Q: What part of the target does this binder cover?

A: It covers a helical face formed by two stretches of the chain. One runs from K20 to D31 and is rich in charge. The other, from E82 to L93, mixes acidic residues with small or greasy ones. The target is a spectrin alpha chain-like protein (isoform X2) from the sponge Dysidea avara; spectrins are cytoskeletal proteins built from helical repeats. The binder is a nanobody, which makes its contacts through three loops, CDR1, CDR2 and CDR3.

Q: Here are the two sequences, each numbered straight along its chain.
Target: MLEKQLHELEEYQQYADHTKEFTDWMREKIDLEWPEDLDDQQKHCAVLQSEIAVASDRKDELLKDGENLKQQYPQFADEVDEHVADIAAVWDLLIDKSTELDQELATGKEDDLFVKGTYQVSEHIDNFEADLVEEKVPTDLDQAGELFK
Starting nanobody: QVQLVESGGGLVQAGGSLRLSCAASERTLSTYAMGWFRQAPGKEREFVAAIKSYKGGTDYADSVKGRFTISRDNNKNTISLQMNSLKPEDTAVYYCAAADFAGSLDRPENYDHWGQGTQVTVSS
How are the variants judged?

A: By computation alone: the complexes are modelled and their interfaces scored, and nothing is measured. Each variant is compared with the reference, the best design so far, which for now is the starting nanobody.

Q: Take T31->V/F101->H first. What do those residues do?

A: T31, in CDR1, hydrogen-bonds to the target's R27 through both backbone and side chain, and rests on R27 and L93. F101, in CDR3, lies against K20 and H83. The variant is predicted to be very harmful, and the reference stays. The model finds no reliable placement for it. Valine has no hydroxyl, so a lost hydrogen bond may contribute, but the two changes can't be separated.

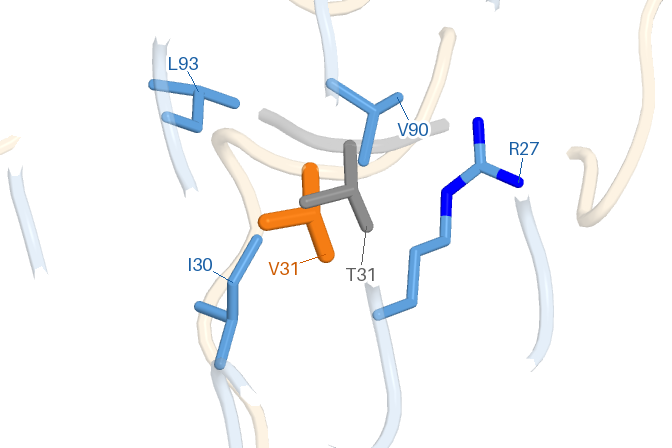
T31->V, with the old side chain in gray, the new one in orange and the target's R27, I30, V90 and L93 in blue. In every panel, a dashed line is a polar contact in that particular model; the text goes by what most predictions agree on, which may be fewer bonds.

Q: What about T31->I/K52->R/G57->A?

A: T31 has the role just described. K52, in CDR2, forms a salt bridge with the target's E82, while G57, also in CDR2, has no lasting contact. This variant scores far below the reference, which is kept, and again the docking is not trustworthy. Arginine keeps the positive charge at 52, whereas isoleucine, like valine, cannot hydrogen-bond through its side chain. That may matter, though three changes came together.

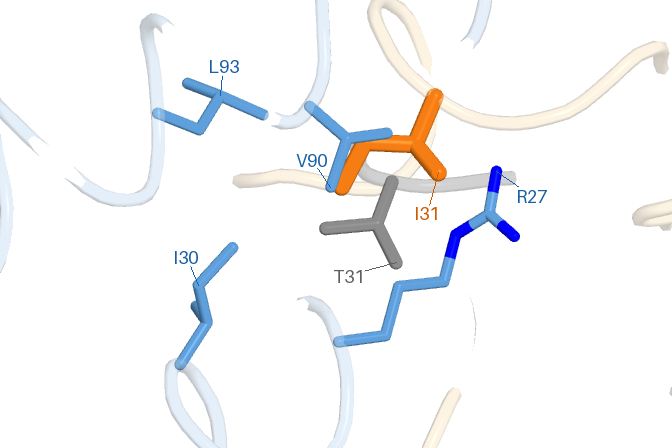
T31->I beside the target's R27, I30, V90 and L93.

Q: And T28->W/S30->V/Y54->L?

A: In CDR1, T28 touches the target's I30 and hydrogen-bonds to D31 through backbone and side chain, and S30 rests on L93. In CDR2, Y54 lies on D92 and L93. The trio is expected to reduce affinity severely, so the reference stands. No dependable pose emerges. Tryptophan is much bulkier than threonine and may not fit beside D31, but the blame cannot be assigned.

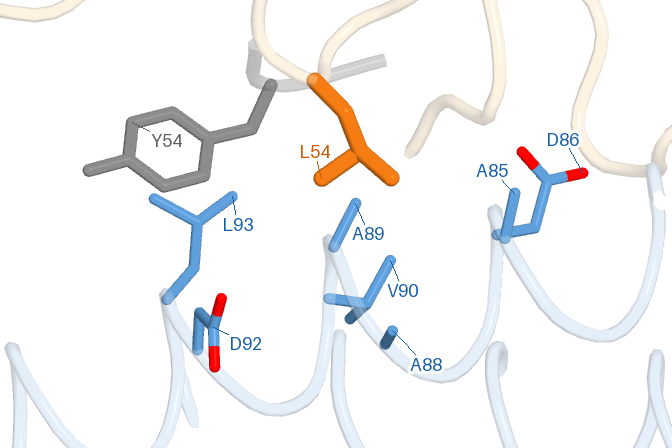
Y54->L laid onto the earlier design's pose, near the target's A85, D86, A88, A89, V90, D92 and L93.

Q: Next, K52->N/S53->N/F101->L.

A: K52 holds its salt bridge with E82, S53 hydrogen-bonds to the target's D86, and F101 covers K20 and H83. The variant is superior by the score and becomes the reference. N52 makes no lasting contact, N53 keeps the bond to D86, and L101 reaches A16 as well as K20 and H83. The unchanged Y54 shifts from D92 and L93 to A85, and hydrogen-bonds to E82. Leucine's greasy side chain may suit A16, but the gain belongs to the set. Losing the salt bridge doesn't explain it.

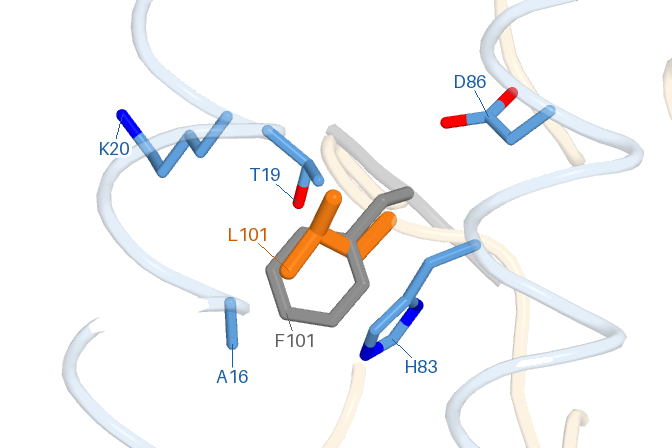
F101->L with the target's A16, T19, K20, H83 and D86.

Q: On that reference, what does D100->E do?

A: D100, in CDR3, forms a salt bridge with the target's K20 and lies against it, and its backbone hydrogen-bonds to R27. The acidic D24 is also close by. This single change is predicted to weaken binding drastically, so the reference is unchanged. The interface can no longer be placed with confidence. Glutamate has the same charge but is longer, so size probably matters here as well as charge.

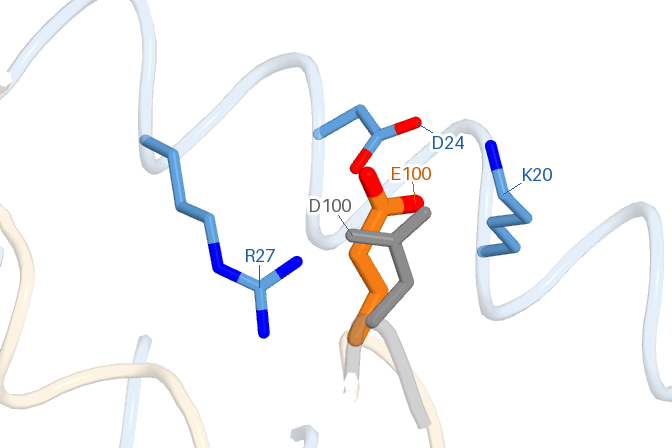
D100->E laid onto the earlier design's pose, near the target's K20, D24 and R27.

Q: Now Y54->W/L101->Q.

A: Y54 hydrogen-bonds to E82 and rests on A85 and A89; L101 covers A16, K20 and H83. The pair is predicted to be helpful and is carried forward. W54 lies on E82, A85 and D86. Q101 hydrogen-bonds to A16's backbone and to T19, while still touching K20 and H83. A polar side chain can make bonds that leucine cannot, and tryptophan offers a broad aromatic surface, but the two effects aren't separated.

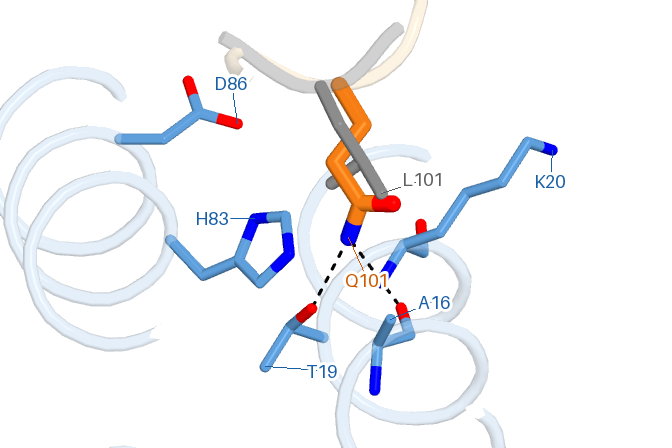
L101->Q with the target's A16, T19, K20, H83 and D86.

Q: T31->D, on its own?

A: T31 still has its hydrogen bonds to the target's R27, and now rests on V90 as well as R27 and L93. The change is expected to reduce affinity greatly, and the reference stays. The model loses its grip on the complex. An acid near an arginine sounds favorable, so the result is not obvious from the contacts; a charge beside greasy V90 and L93 may be the cost.

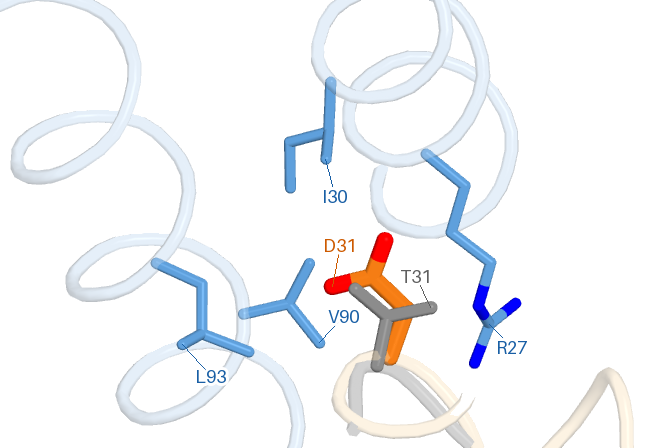
T31->D laid onto the earlier design's pose, near the target's R27, I30, V90 and L93.

Q: R27->G/Y32->H/A102->V?

A: These are binder residues. R27, in CDR1, only grazes the target's D31 in this reference, Y32 lies on the target's own R27, and A102, in CDR3, sits against D86. The variant is far inferior by the score and is dropped, with no believable pose. Glycine removes a positive charge near D31, which could hurt, but any of the three may be responsible.

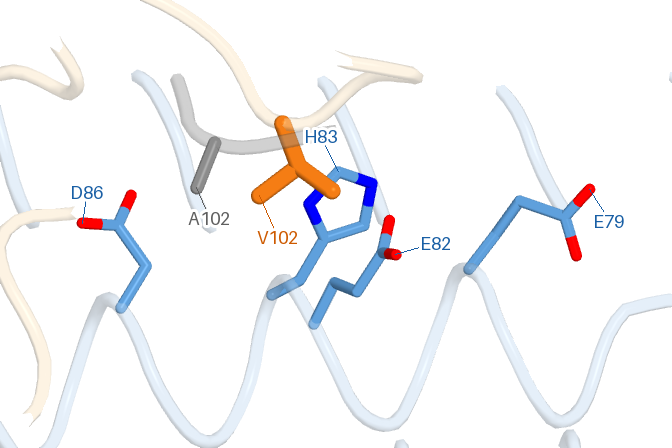
A102->V laid onto the earlier design's pose, near the target's E79, E82, H83 and D86.

Q: S30->Y/N53->W/D100->W?

A: S30 makes only slight contact with L93, N53 hydrogen-bonds to D86, and D100 has its salt bridge with K20. The variant scores far below the reference, which remains, and its binding mode is unresolved. Tryptophan at 100 cannot pair with K20's charge, a likely part of the loss, though three bulky aromatics arrived at once.

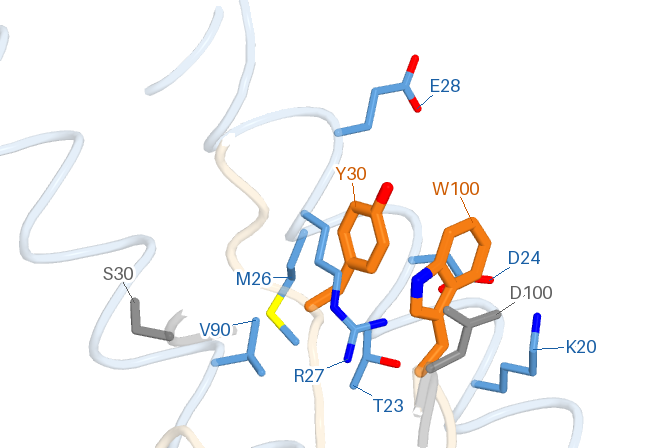
D100->W and S30->Y laid onto the earlier design's pose, near the target's K20, T23, D24, M26, R27, E28 and V90.

Q: What if only N53 changes, N53->V?

A: N53's recorded contact is its hydrogen bond to the target's D86. The change is predicted to be strongly harmful, and the reference holds. No secure pose is left. Valine's side chain cannot hydrogen-bond, so D86 probably loses its polar partner.

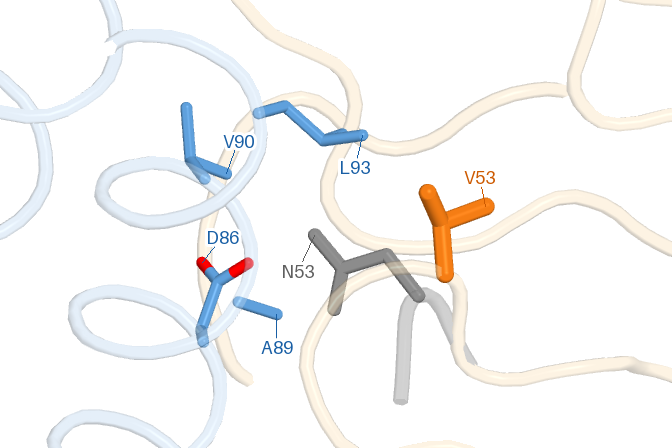
N53->V laid onto the earlier design's pose, near the target's D86, A89, V90 and L93.

Q: W54->S/Q101->W/G103->H?

A: W54 lies on E82, A85 and D86. Q101 bonds to A16's backbone and T19 and touches K20 and H83, while G103, in CDR3, just brushes E82. This variant is predicted to weaken binding, clearly but not drastically, so the reference is kept. S54 has only a faint contact with A89, W101 lies on E82, H83 and D86, and H103 still just brushes E82. The large aromatic at 101 does not replace glutamine's hydrogen bonds, a plausible cost alongside the smaller side chain at 54.

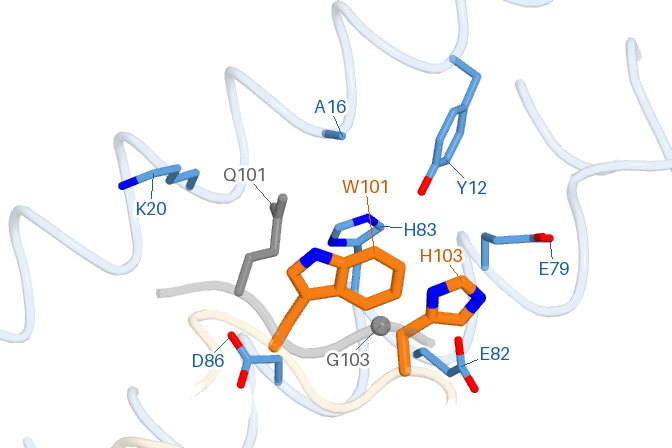
Q101->W and G103->H with the target's Y12, A16, K20, E79, E82, H83 and D86.

Q: W54->F/D100->N?

A: W54 covers E82, A85 and D86, and D100 pairs with K20. The double change is expected to reduce affinity sharply, and the reference stays. The modelled complex is unreliable. Asparagine is close to aspartate in size but uncharged, so losing the salt bridge is a reasonable suspect; phenylalanine's share is unknown.

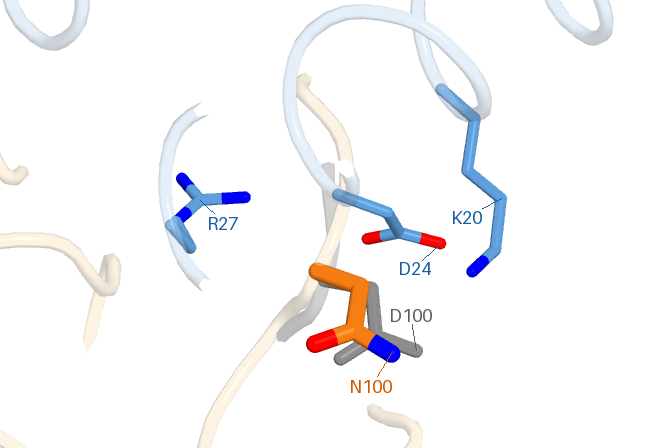
D100->N with the target's K20, D24 and R27.

Q: W54->Y/Q101->Y?

A: The old residues are the same W54, on E82, A85 and D86, and Q101, with its bonds to A16 and T19. The variant is far inferior by the score, and the reference remains. Y54 touches only A89, Y101 lies on E82 and H83, and D100 no longer rests against K20. Glutamine's hydrogen bonds are gone, which may account for part of the drop.

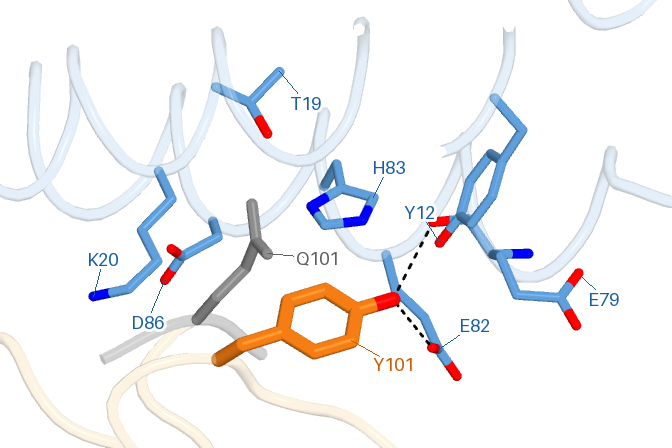
Q101->Y with the target's Y12, T19, K20, E79, E82, H83 and D86.

Q: D100->T/Q101->F?

A: D100 supplies the salt bridge to K20, and Q101 the bonds to A16 and T19. Together the changes are predicted to be very harmful, leaving the reference in place and no pose to rely on. Neither new side chain carries a charge, so K20 likely loses its partner, though the phenylalanine may contribute too.

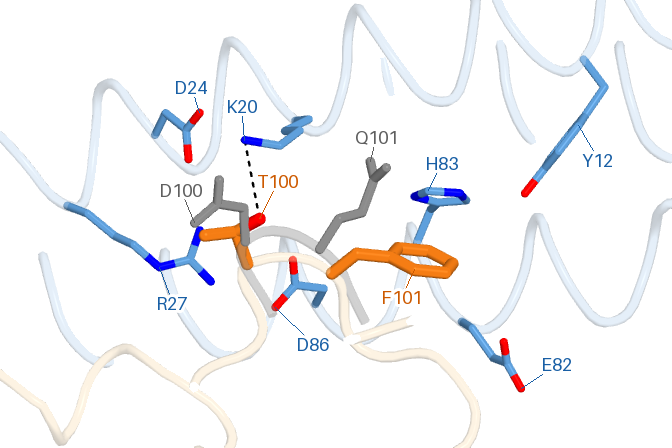
D100->T and Q101->F with the target's Y12, K20, D24, R27, E82, H83 and D86.

Q: K55->G/D100->E/Q101->F?

A: K55, in CDR2, has no lasting contact; D100 and Q101 are as before. The variant scores far below the reference, which is retained, and the model cannot settle the interface. Phenylalanine cannot make glutamine's side-chain hydrogen bonds, and glutamate is longer than aspartate. Either could contribute.

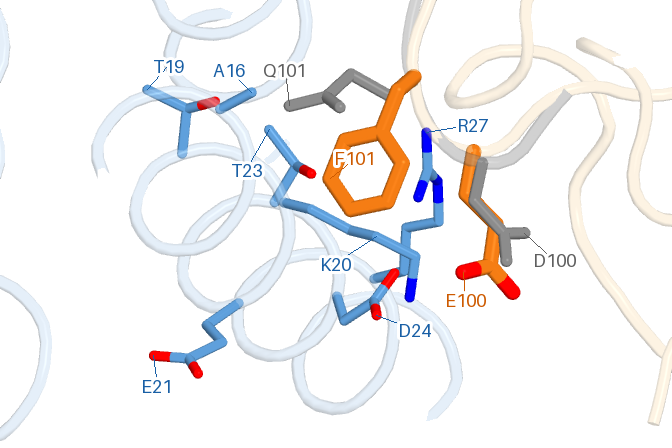
Q101->F and D100->E laid onto the earlier design's pose, near the target's A16, T19, K20, E21, T23, D24 and R27.

Q: N52->K, which puts back the original residue?

A: N52 touches nothing steadily. The change is predicted to strengthen binding, and the variant becomes the reference. K52 forms a salt bridge with the target's E82. Since nothing else changes, the gain belongs to this lysine, and opposite charges are the likely reason.

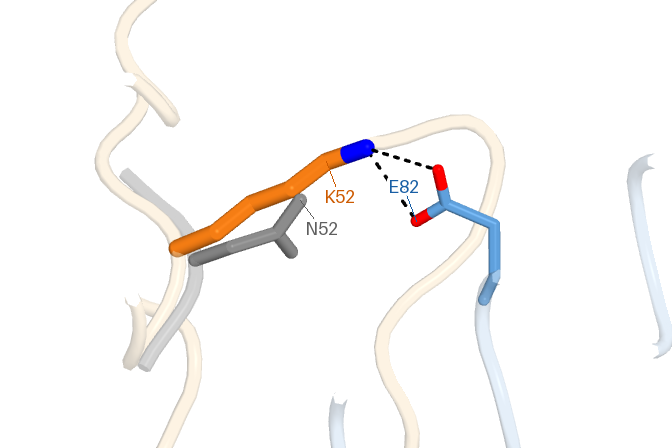
N52->K with the target's E82.

Q: And R27->E/K52->S/W54->Q?

A: The binder's R27 now forms a salt bridge with the target's D31, K52 pairs with E82, and W54 covers E82, A85, D86 and A89. The variant is expected to reduce affinity severely and is not kept; no solid pose is found. Glutamate would put a negative charge near D31, and serine leaves E82 unpaired. Both plausibly hurt, but the shares are unknown.

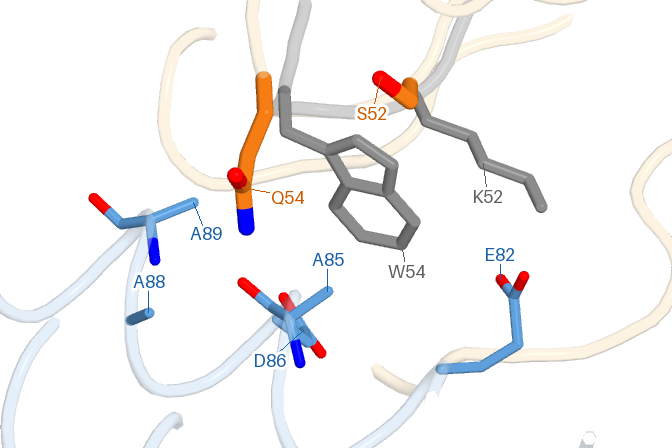
W54->Q and K52->S laid onto the earlier design's pose, near the target's E82, A85, D86, A88 and A89.

Q: Which design comes out best overall?

A: The one that gained K52. It differs from the start by S53->N, Y54->W and F101->Q, and is predicted to be far superior to it.
Best design: QVQLVESGGGLVQAGGSLRLSCAASERTLSTYAMGWFRQAPGKEREFVAAIKNWKGGTDYADSVKGRFTISRDNNKNTISLQMNSLKPEDTAVYYCAAADQAGSLDRPENYDHWGQGTQVTVSS

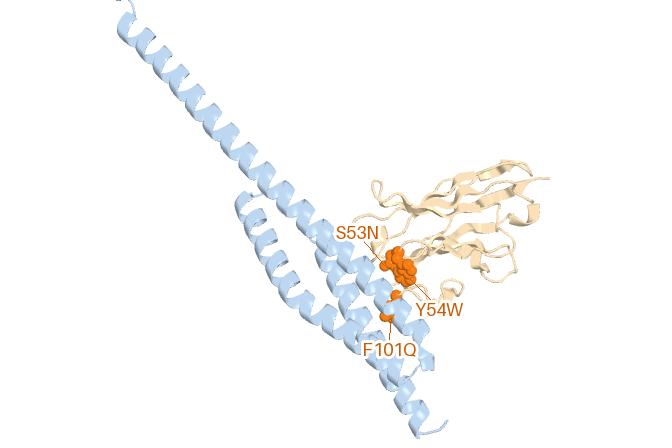
The whole complex, with the target in pale blue, the binder in pale orange and the side chains that differ from the start as orange spheres.

Q: So what does this target want from a binder?

A: The predictions favor matching its charges and keeping small polar groups where they fit. At 100, aspartate faces K20: glutamate fails alone, and asparagine, threonine and tryptophan fail in combinations. At 52, lysine faces E82; asparagine is tolerated in one improved set, but restoring lysine helps by itself. The binder's R27 suits D31, though its replacements were only tried alongside other changes.

At 31, threonine is best kept. Aspartate fails alone, and valine and isoleucine fail in company. At 53, a side chain that hydrogen-bonds to D86 is favored: serine and asparagine both do so, while valine alone is harmful.

Two lessons are less certain, because those positions never changed alone. At 101, glutamine is favored for its bonds to A16 and T19; leucine also served in an improved set, while returning to phenylalanine or adding tyrosine or tryptophan came with losses. At 54, tryptophan's broad contact over E82, A85 and D86 looks best, with serine, phenylalanine, tyrosine and glutamine all appearing in weaker variants.

What to avoid, then, is removing or lengthening the acid at 100, placing a charge at 31, or putting a purely greasy side chain at 53. T28, S30, Y32 and A102 changed only within losing groups, so their separate worth remains open.